Scientist: The target is small ribosomal subunit protein bS16 from Bdellovibrionales, with this sequence: MVVIRLARVGKKHDPKYRITVADSRKYVTGKFIEVLGTYIPTPMGKEQKVTVNAEKAKAWLTKGAQPSDTVRHVLKLAGIEVKPSLRQLRGPKKKPKHVHVPVAPKA

The starting minibinder is: SRAYRRLLRLRGRAMMYHNAVYREFMRIQRSPEGDTPRGRRRIDRLMDVMIKLDALILDMTRLLNAPPPVRMRQVDAFQREFDRLKRYAQ

All structures and effects here come from computation, not from experimental measurement.

In the first step, what do the binder mutations Q29L, D54N, L58M and A77R do together?

Colleague: They give a predicted loss, so the starting design remains the baseline. In that design, Gln29 hydrogen-bonds to target Arg8, Asp54 forms a salt bridge with target Lys49, and Leu58 rests against target Lys76 and Leu77. Binder Ala77, in helix 3, has no lasting contact. The variant cannot be placed reliably on the target. Giving up two polar interactions may contribute, but this step singles out no mutation.

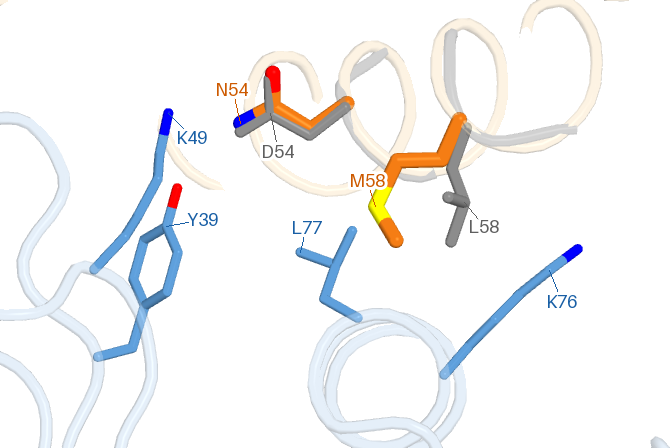
D54N and L58M are laid onto the earlier pose near target Tyr39, Lys49, Lys76 and Leu77, with old side chains gray, new ones orange and target residues blue. Each close-up shows one of several predicted models, with close polar atoms joined by dashes; the text counts only contacts that most of the models share.

Scientist: What about D48E, in helix 2?

Colleague: Predicted binding is stronger, and this becomes the baseline. Binder Asp48 lies against target Thr70 and hydrogen-bonds to it. Glutamate keeps the charge but reaches one carbon farther, and as the binder shifts it loses those contacts and approaches target Asp69. Two nearby negative charges would normally repel, so the contacts do not explain the gain.

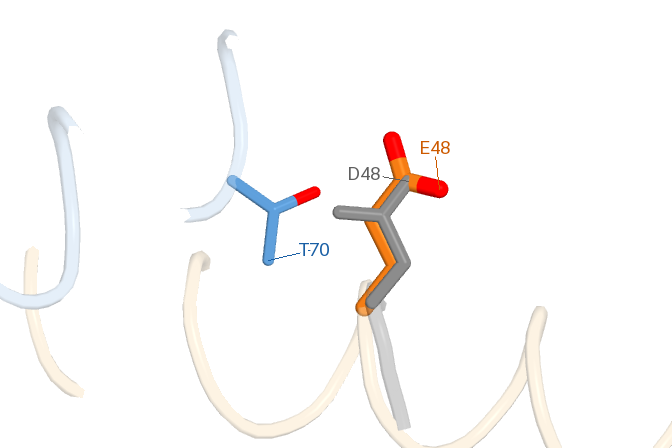
D48E is shown beside target Thr70.

Scientist: And M47V, next door?

Colleague: That brings a large predicted gain and is carried forward. Binder Met47 touches target Leu6 and Tyr17, whereas Val47, in a shifted pose, nestles against target Tyr17, Tyr39 and Pro41. A compact, branched side chain probably fits among these rings better than a long, flexible one. The gain comes even though binder Arg40 approaches the similarly charged target Arg8, and binder Asp54 stops packing against target Lys49.

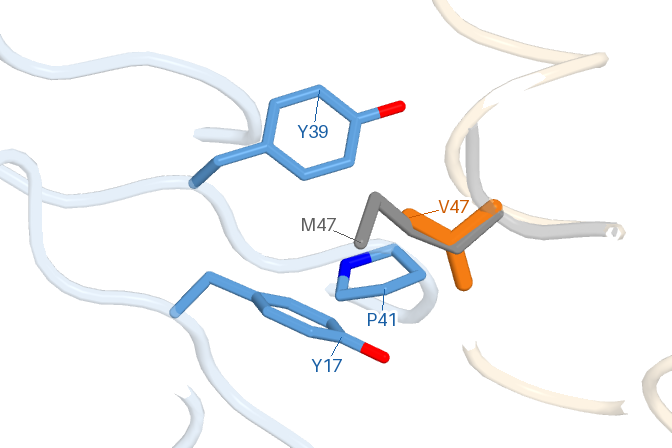
M47V is shown with target Tyr17, Tyr39 and Pro41, the old binder laid onto the new pose.

Scientist: How does L58M fare on its own?

Colleague: Predicted binding is much weaker, so Leu58 stays. From helix 2, this leucine only grazes target Lys76, Leu77 and Val101. Methionine presses more fully against the first two, and the pose moves. Closer contact need not be better contact: the longer chain may nudge the helix out of a good position.

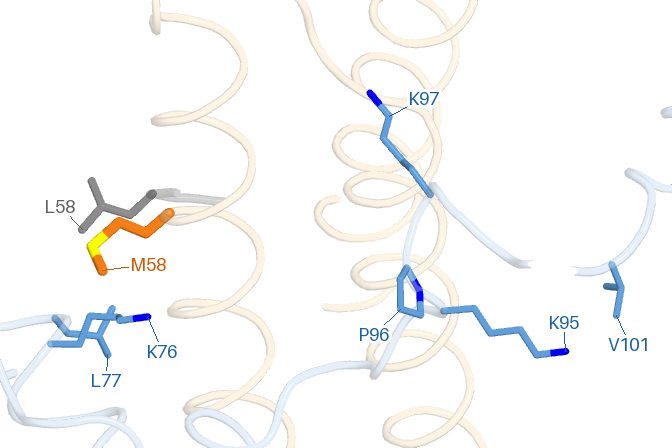
L58M is shown with target Lys76, Leu77, Val101 and neighboring residues.

Scientist: What happens with D59E, one position along?

Colleague: It is computed to be strongly unfavorable, and the baseline keeps Asp59. Either acid forms a salt bridge with target Lys76, but with glutamate the binder shifts and its Glu48 comes close to target Asp69. Perhaps maintaining the bridge with a longer side chain compromises the fit elsewhere.

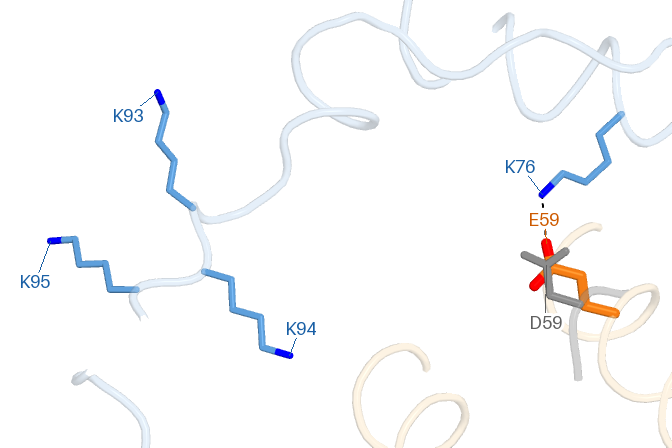
D59E is shown with target Lys76, Lys93, Lys94 and Lys95.

Scientist: And D59W at the same position?

Colleague: That variant is far less likely to bind, by the model, and is set aside. Tryptophan is bulky and neutral, so it cannot replace the salt bridge to target Lys76, and no dependable bound arrangement emerges. Together with the glutamate result, this suggests that both charge and short reach matter here.

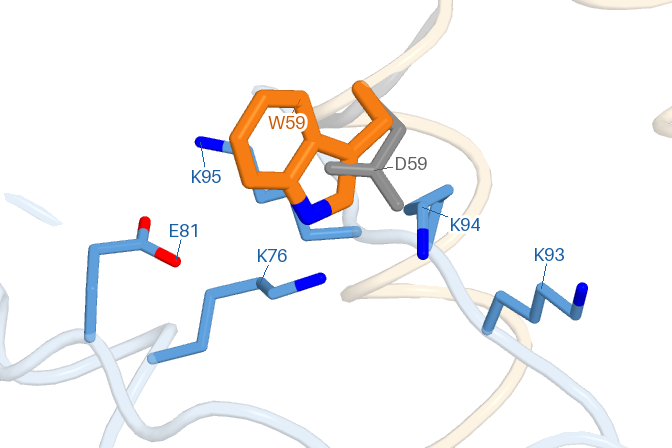
D59W is laid onto the earlier pose near target Lys76, Glu81 and Lys93 to Lys95.

Scientist: What comes of combining H18S, Y22S, D54L and P68E?

Colleague: The combination is predicted to stabilize the complex, and all four enter the baseline. In helix 2, Asp54 touches only target Leu77, while Leu54, in an adjusted pose, also meets target Lys49. Leucine plausibly suits a surface made of another leucine and the hydrocarbon stem of a lysine.

In helix 1, the serines give up His18's faint contact with target Lys49 and Tyr22's packing against target Thr42. Binder loop position 68 has no persistent contact before or after. This step alone cannot divide the credit.

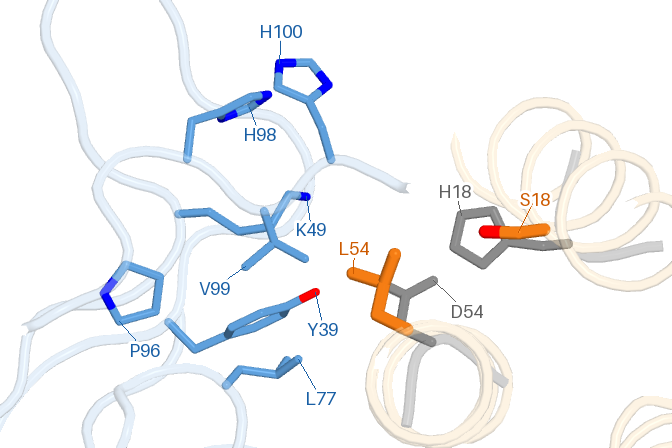
D54L and H18S are shown with target residues including Tyr39, Lys49 and Leu77.

Scientist: How about R30K, D35H, A55G and L63G?

Colleague: They cause a large predicted loss, and none is kept. In the baseline, Arg30 brushes target His13, loop residue Asp35 leans on target Lys12, and Ala55 sits against target His73, while Leu63 has no steady partner on the target. The variant's placement is too uncertain to give new contacts. Two glycines could loosen helix 2, and one removes the methyl group facing target His73, but the other mutations may contribute too.

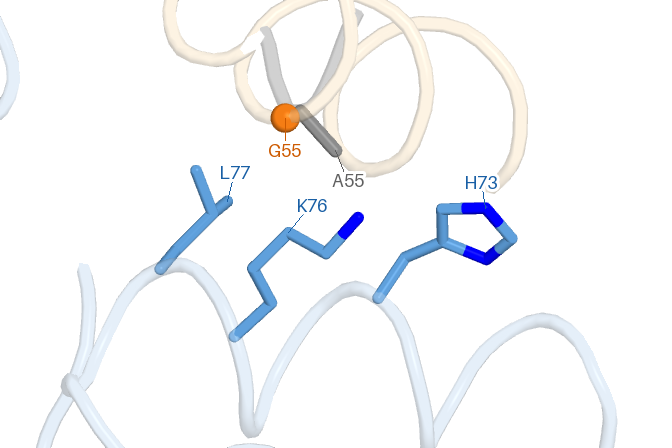
A55G is laid onto the earlier pose beside target His73, Lys76 and Leu77.

Scientist: What does S22Y do, putting tyrosine back in helix 1?

Colleague: It is predicted to destabilize the complex greatly, so Ser22 remains. The serine makes no regular contact with the target, yet with tyrosine the model finds no convincing pose. Earlier designs accommodate Tyr22 against target Thr42, so the effect seems to depend on the surrounding mutations. The ring may no longer fit the way the binder now sits.

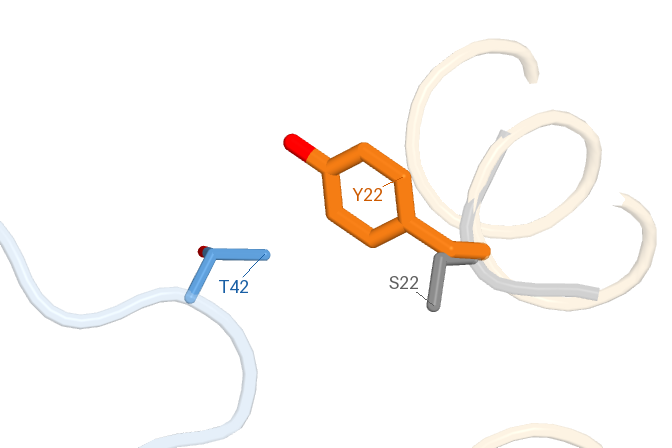
S22Y is laid onto the earlier pose next to target Thr42.

Scientist: And D44L, in helix 2?

Colleague: Predicted binding is far weaker, leaving the baseline unchanged. Binder Asp44 makes a salt bridge with target Arg8 and a hydrogen bond to target Tyr17. Leucine's side chain can make neither, and the variant has no trustworthy docked position. This patch appears to need a polar partner, even though nearby binder Val47 makes nonpolar contact with the same tyrosine.

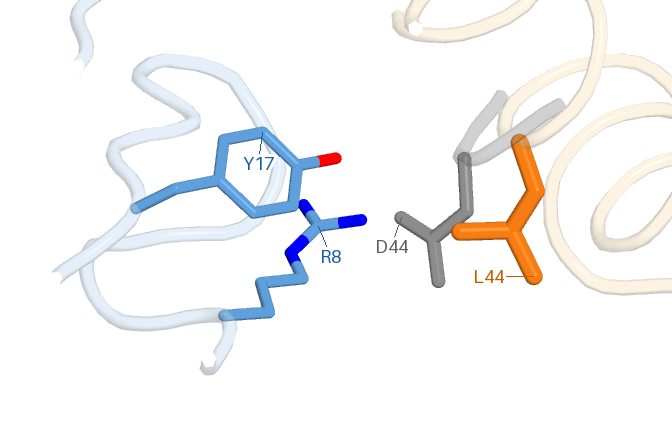
D44L is shown with target Arg8 and Tyr17.

Scientist: What is the effect of Q29K, in helix 1?

Colleague: Predicted binding is about the same, and the baseline retains Gln29. The glutamine lies against target His13 and Pro15 and has a backbone hydrogen bond with that histidine. Lysine keeps the bond and the proline contact, loses the packing against the histidine, and hydrogen-bonds to target Thr42 as the pose shifts. The exchanges seem to balance.

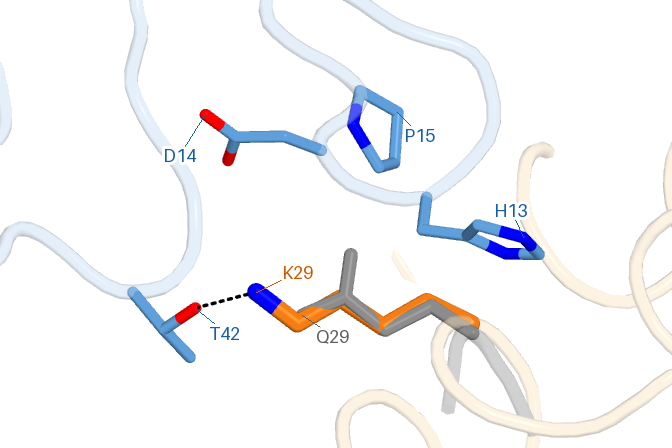
Q29K is shown with target His13, Asp14, Pro15 and Thr42, the old binder laid onto the new pose.

Scientist: What about D35Y, I51E, P69E and V70D together?

Colleague: By the model, this design is much less likely to bind, and it is dropped. Binder Ile51, in helix 2, sits among target Tyr39, Thr70, His73 and Val74. Binder Asp35 touches target Lys12, while the binder's loop residues Pro69 and Val70 have no stable contacts. Putting a charge in Ile51's largely nonpolar site is a likely cause, but with four mutations and no reliable pose, that remains an inference.

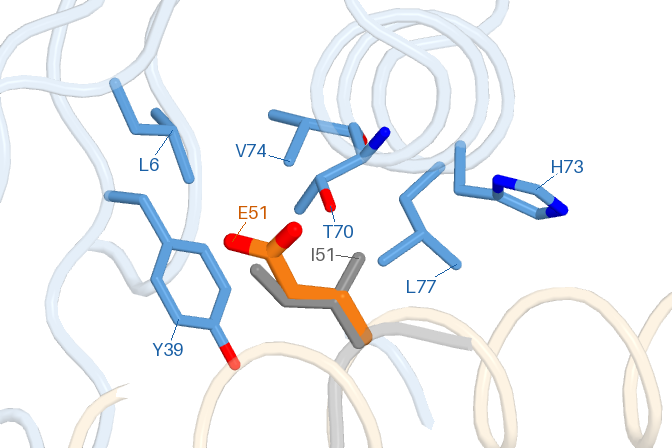
I51E is laid onto the earlier pose among target residues including Tyr39, Thr70, His73 and Val74.

Scientist: How do D44F, E48Q, D59W and N65F fare, all in helix 2?

Colleague: The set is computed to be highly unfavorable, so the baseline holds. It removes the charges that pair binder Asp44 with target Arg8 and binder Asp59 with target Lys76. Binder Glu48, now resting on target Thr70, is also neutralized, while Asn65 has no consistent contact to lose. No clear binding mode results. D59W alone gives a large predicted loss on an earlier baseline and may suffice here, so this says little about the others.

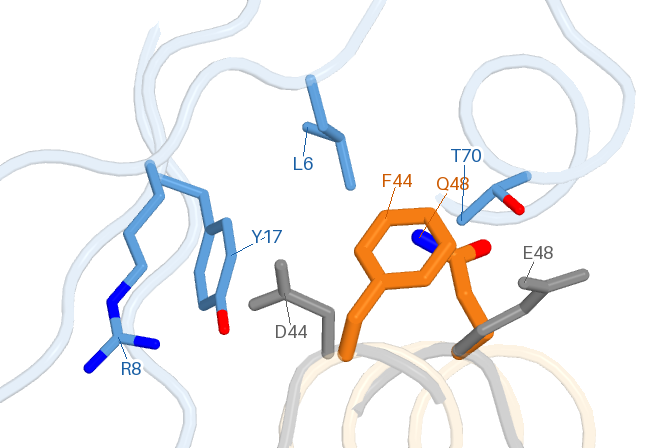
D44F and E48Q are laid onto the earlier pose near target Leu6, Arg8, Tyr17 and Thr70.

Scientist: And Q29L by itself?

Colleague: The predicted loss is large, and Gln29 stays. Its contacts with target His13 and Pro15 give way to a complex the model cannot settle on. Since lysine is tolerated and leucine is not, this position probably needs a long, flexible side chain with a polar tip beside the target's loop.

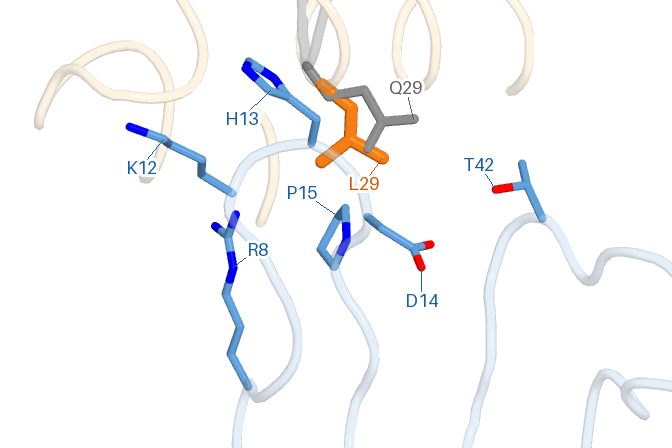
Q29L is laid onto the earlier pose near target Arg8, Lys12 to Pro15, and Thr42.

Scientist: What follows from E48N, I57L, D59Y and N65T?

Colleague: Predicted binding is much weaker, and none of these helix 2 mutations is adopted. In the baseline, Glu48 contacts target Thr70 and Asp59 pairs with target Lys76, whereas Ile57 and Asn65 do not steadily engage the target. The variant's own contacts cannot be assigned. Losing the salt bridge would fit the tryptophan result at position 59, although shortening residue 48 could also matter.

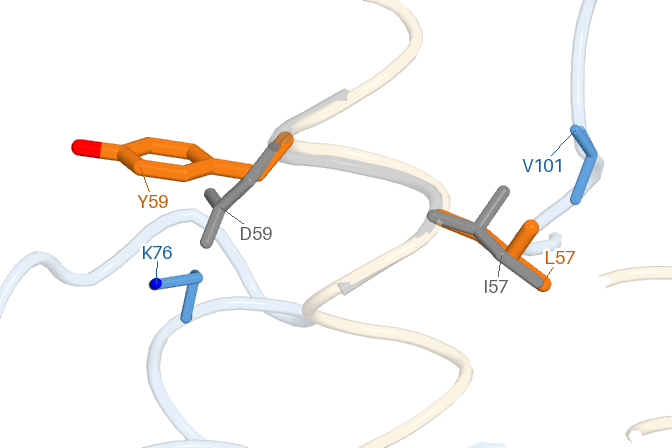
D59Y and I57L are laid onto the earlier pose near target Lys76 and Val101.

Scientist: What does L63V do?

Colleague: It is computed to be roughly neutral, and the baseline keeps Leu63. Neither side chain holds a contact with the target from this part of helix 2, which may be why a smaller hydrophobic residue is tolerated.

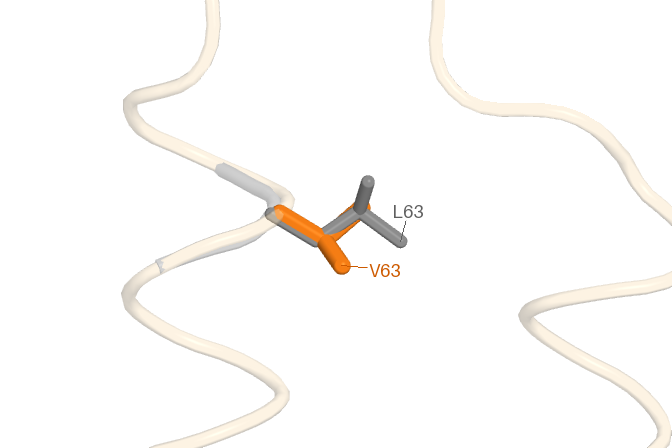
L63V is shown with the old binder laid onto the new pose and no target residue close enough to draw.

Scientist: Which design ranks best overall?

Colleague: The one carrying H18S, Y22S, M47V, D48E, D54L and P68E. Its predicted binding is far stronger than the starting design's, and its interface is modelled with confidence. Its sequence is: SRAYRRLLRLRGRAMMYSNAVSREFMRIQRSPEGDTPRGRRRIDRLVEVMIKLLALILDMTRLLNAPEPVRMRQVDAFQREFDRLKRYAQ

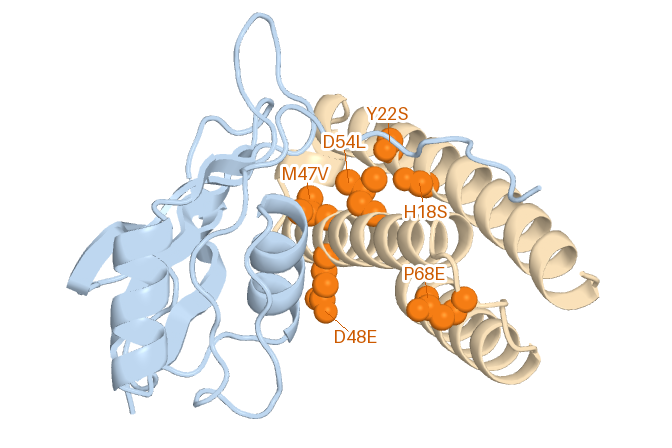
The whole final complex shows the target in pale blue and the binder in pale orange, with side chains that differ from the start as orange spheres.

Scientist: So what does this target want from a binder?

Colleague: The predictions favor a helix 2 with a compact nonpolar face: Val47 against target Tyr17, Tyr39 and Pro41, and Ile51 among target Tyr39, Thr70, His73 and Val74. Around them, Met50 meets target Pro41, Leu54 meets target Lys49 and Leu77, Ala55 meets target His73, and Leu58 meets target Lys76.

Matching charges border that face, with Asp44 paired to target Arg8, Lys52 to target Asp69, and Asp59 to target Lys76. Length matters too, since the model prefers glutamate at binder position 48 but aspartate at 59.

On helix 1, Phe25 covers target Pro15, Pro41 and Thr42, though no step varies it. The predictions favor glutamine or lysine at 29 and, in the final background, serine over tyrosine at 22.

As single mutations, they disfavor methionine at 47 or 58, leucine at 29 or 44, and glutamate or tryptophan at 59. A charge at 51 and glycines in helix 2 also look best avoided, though that evidence comes only from combined mutations.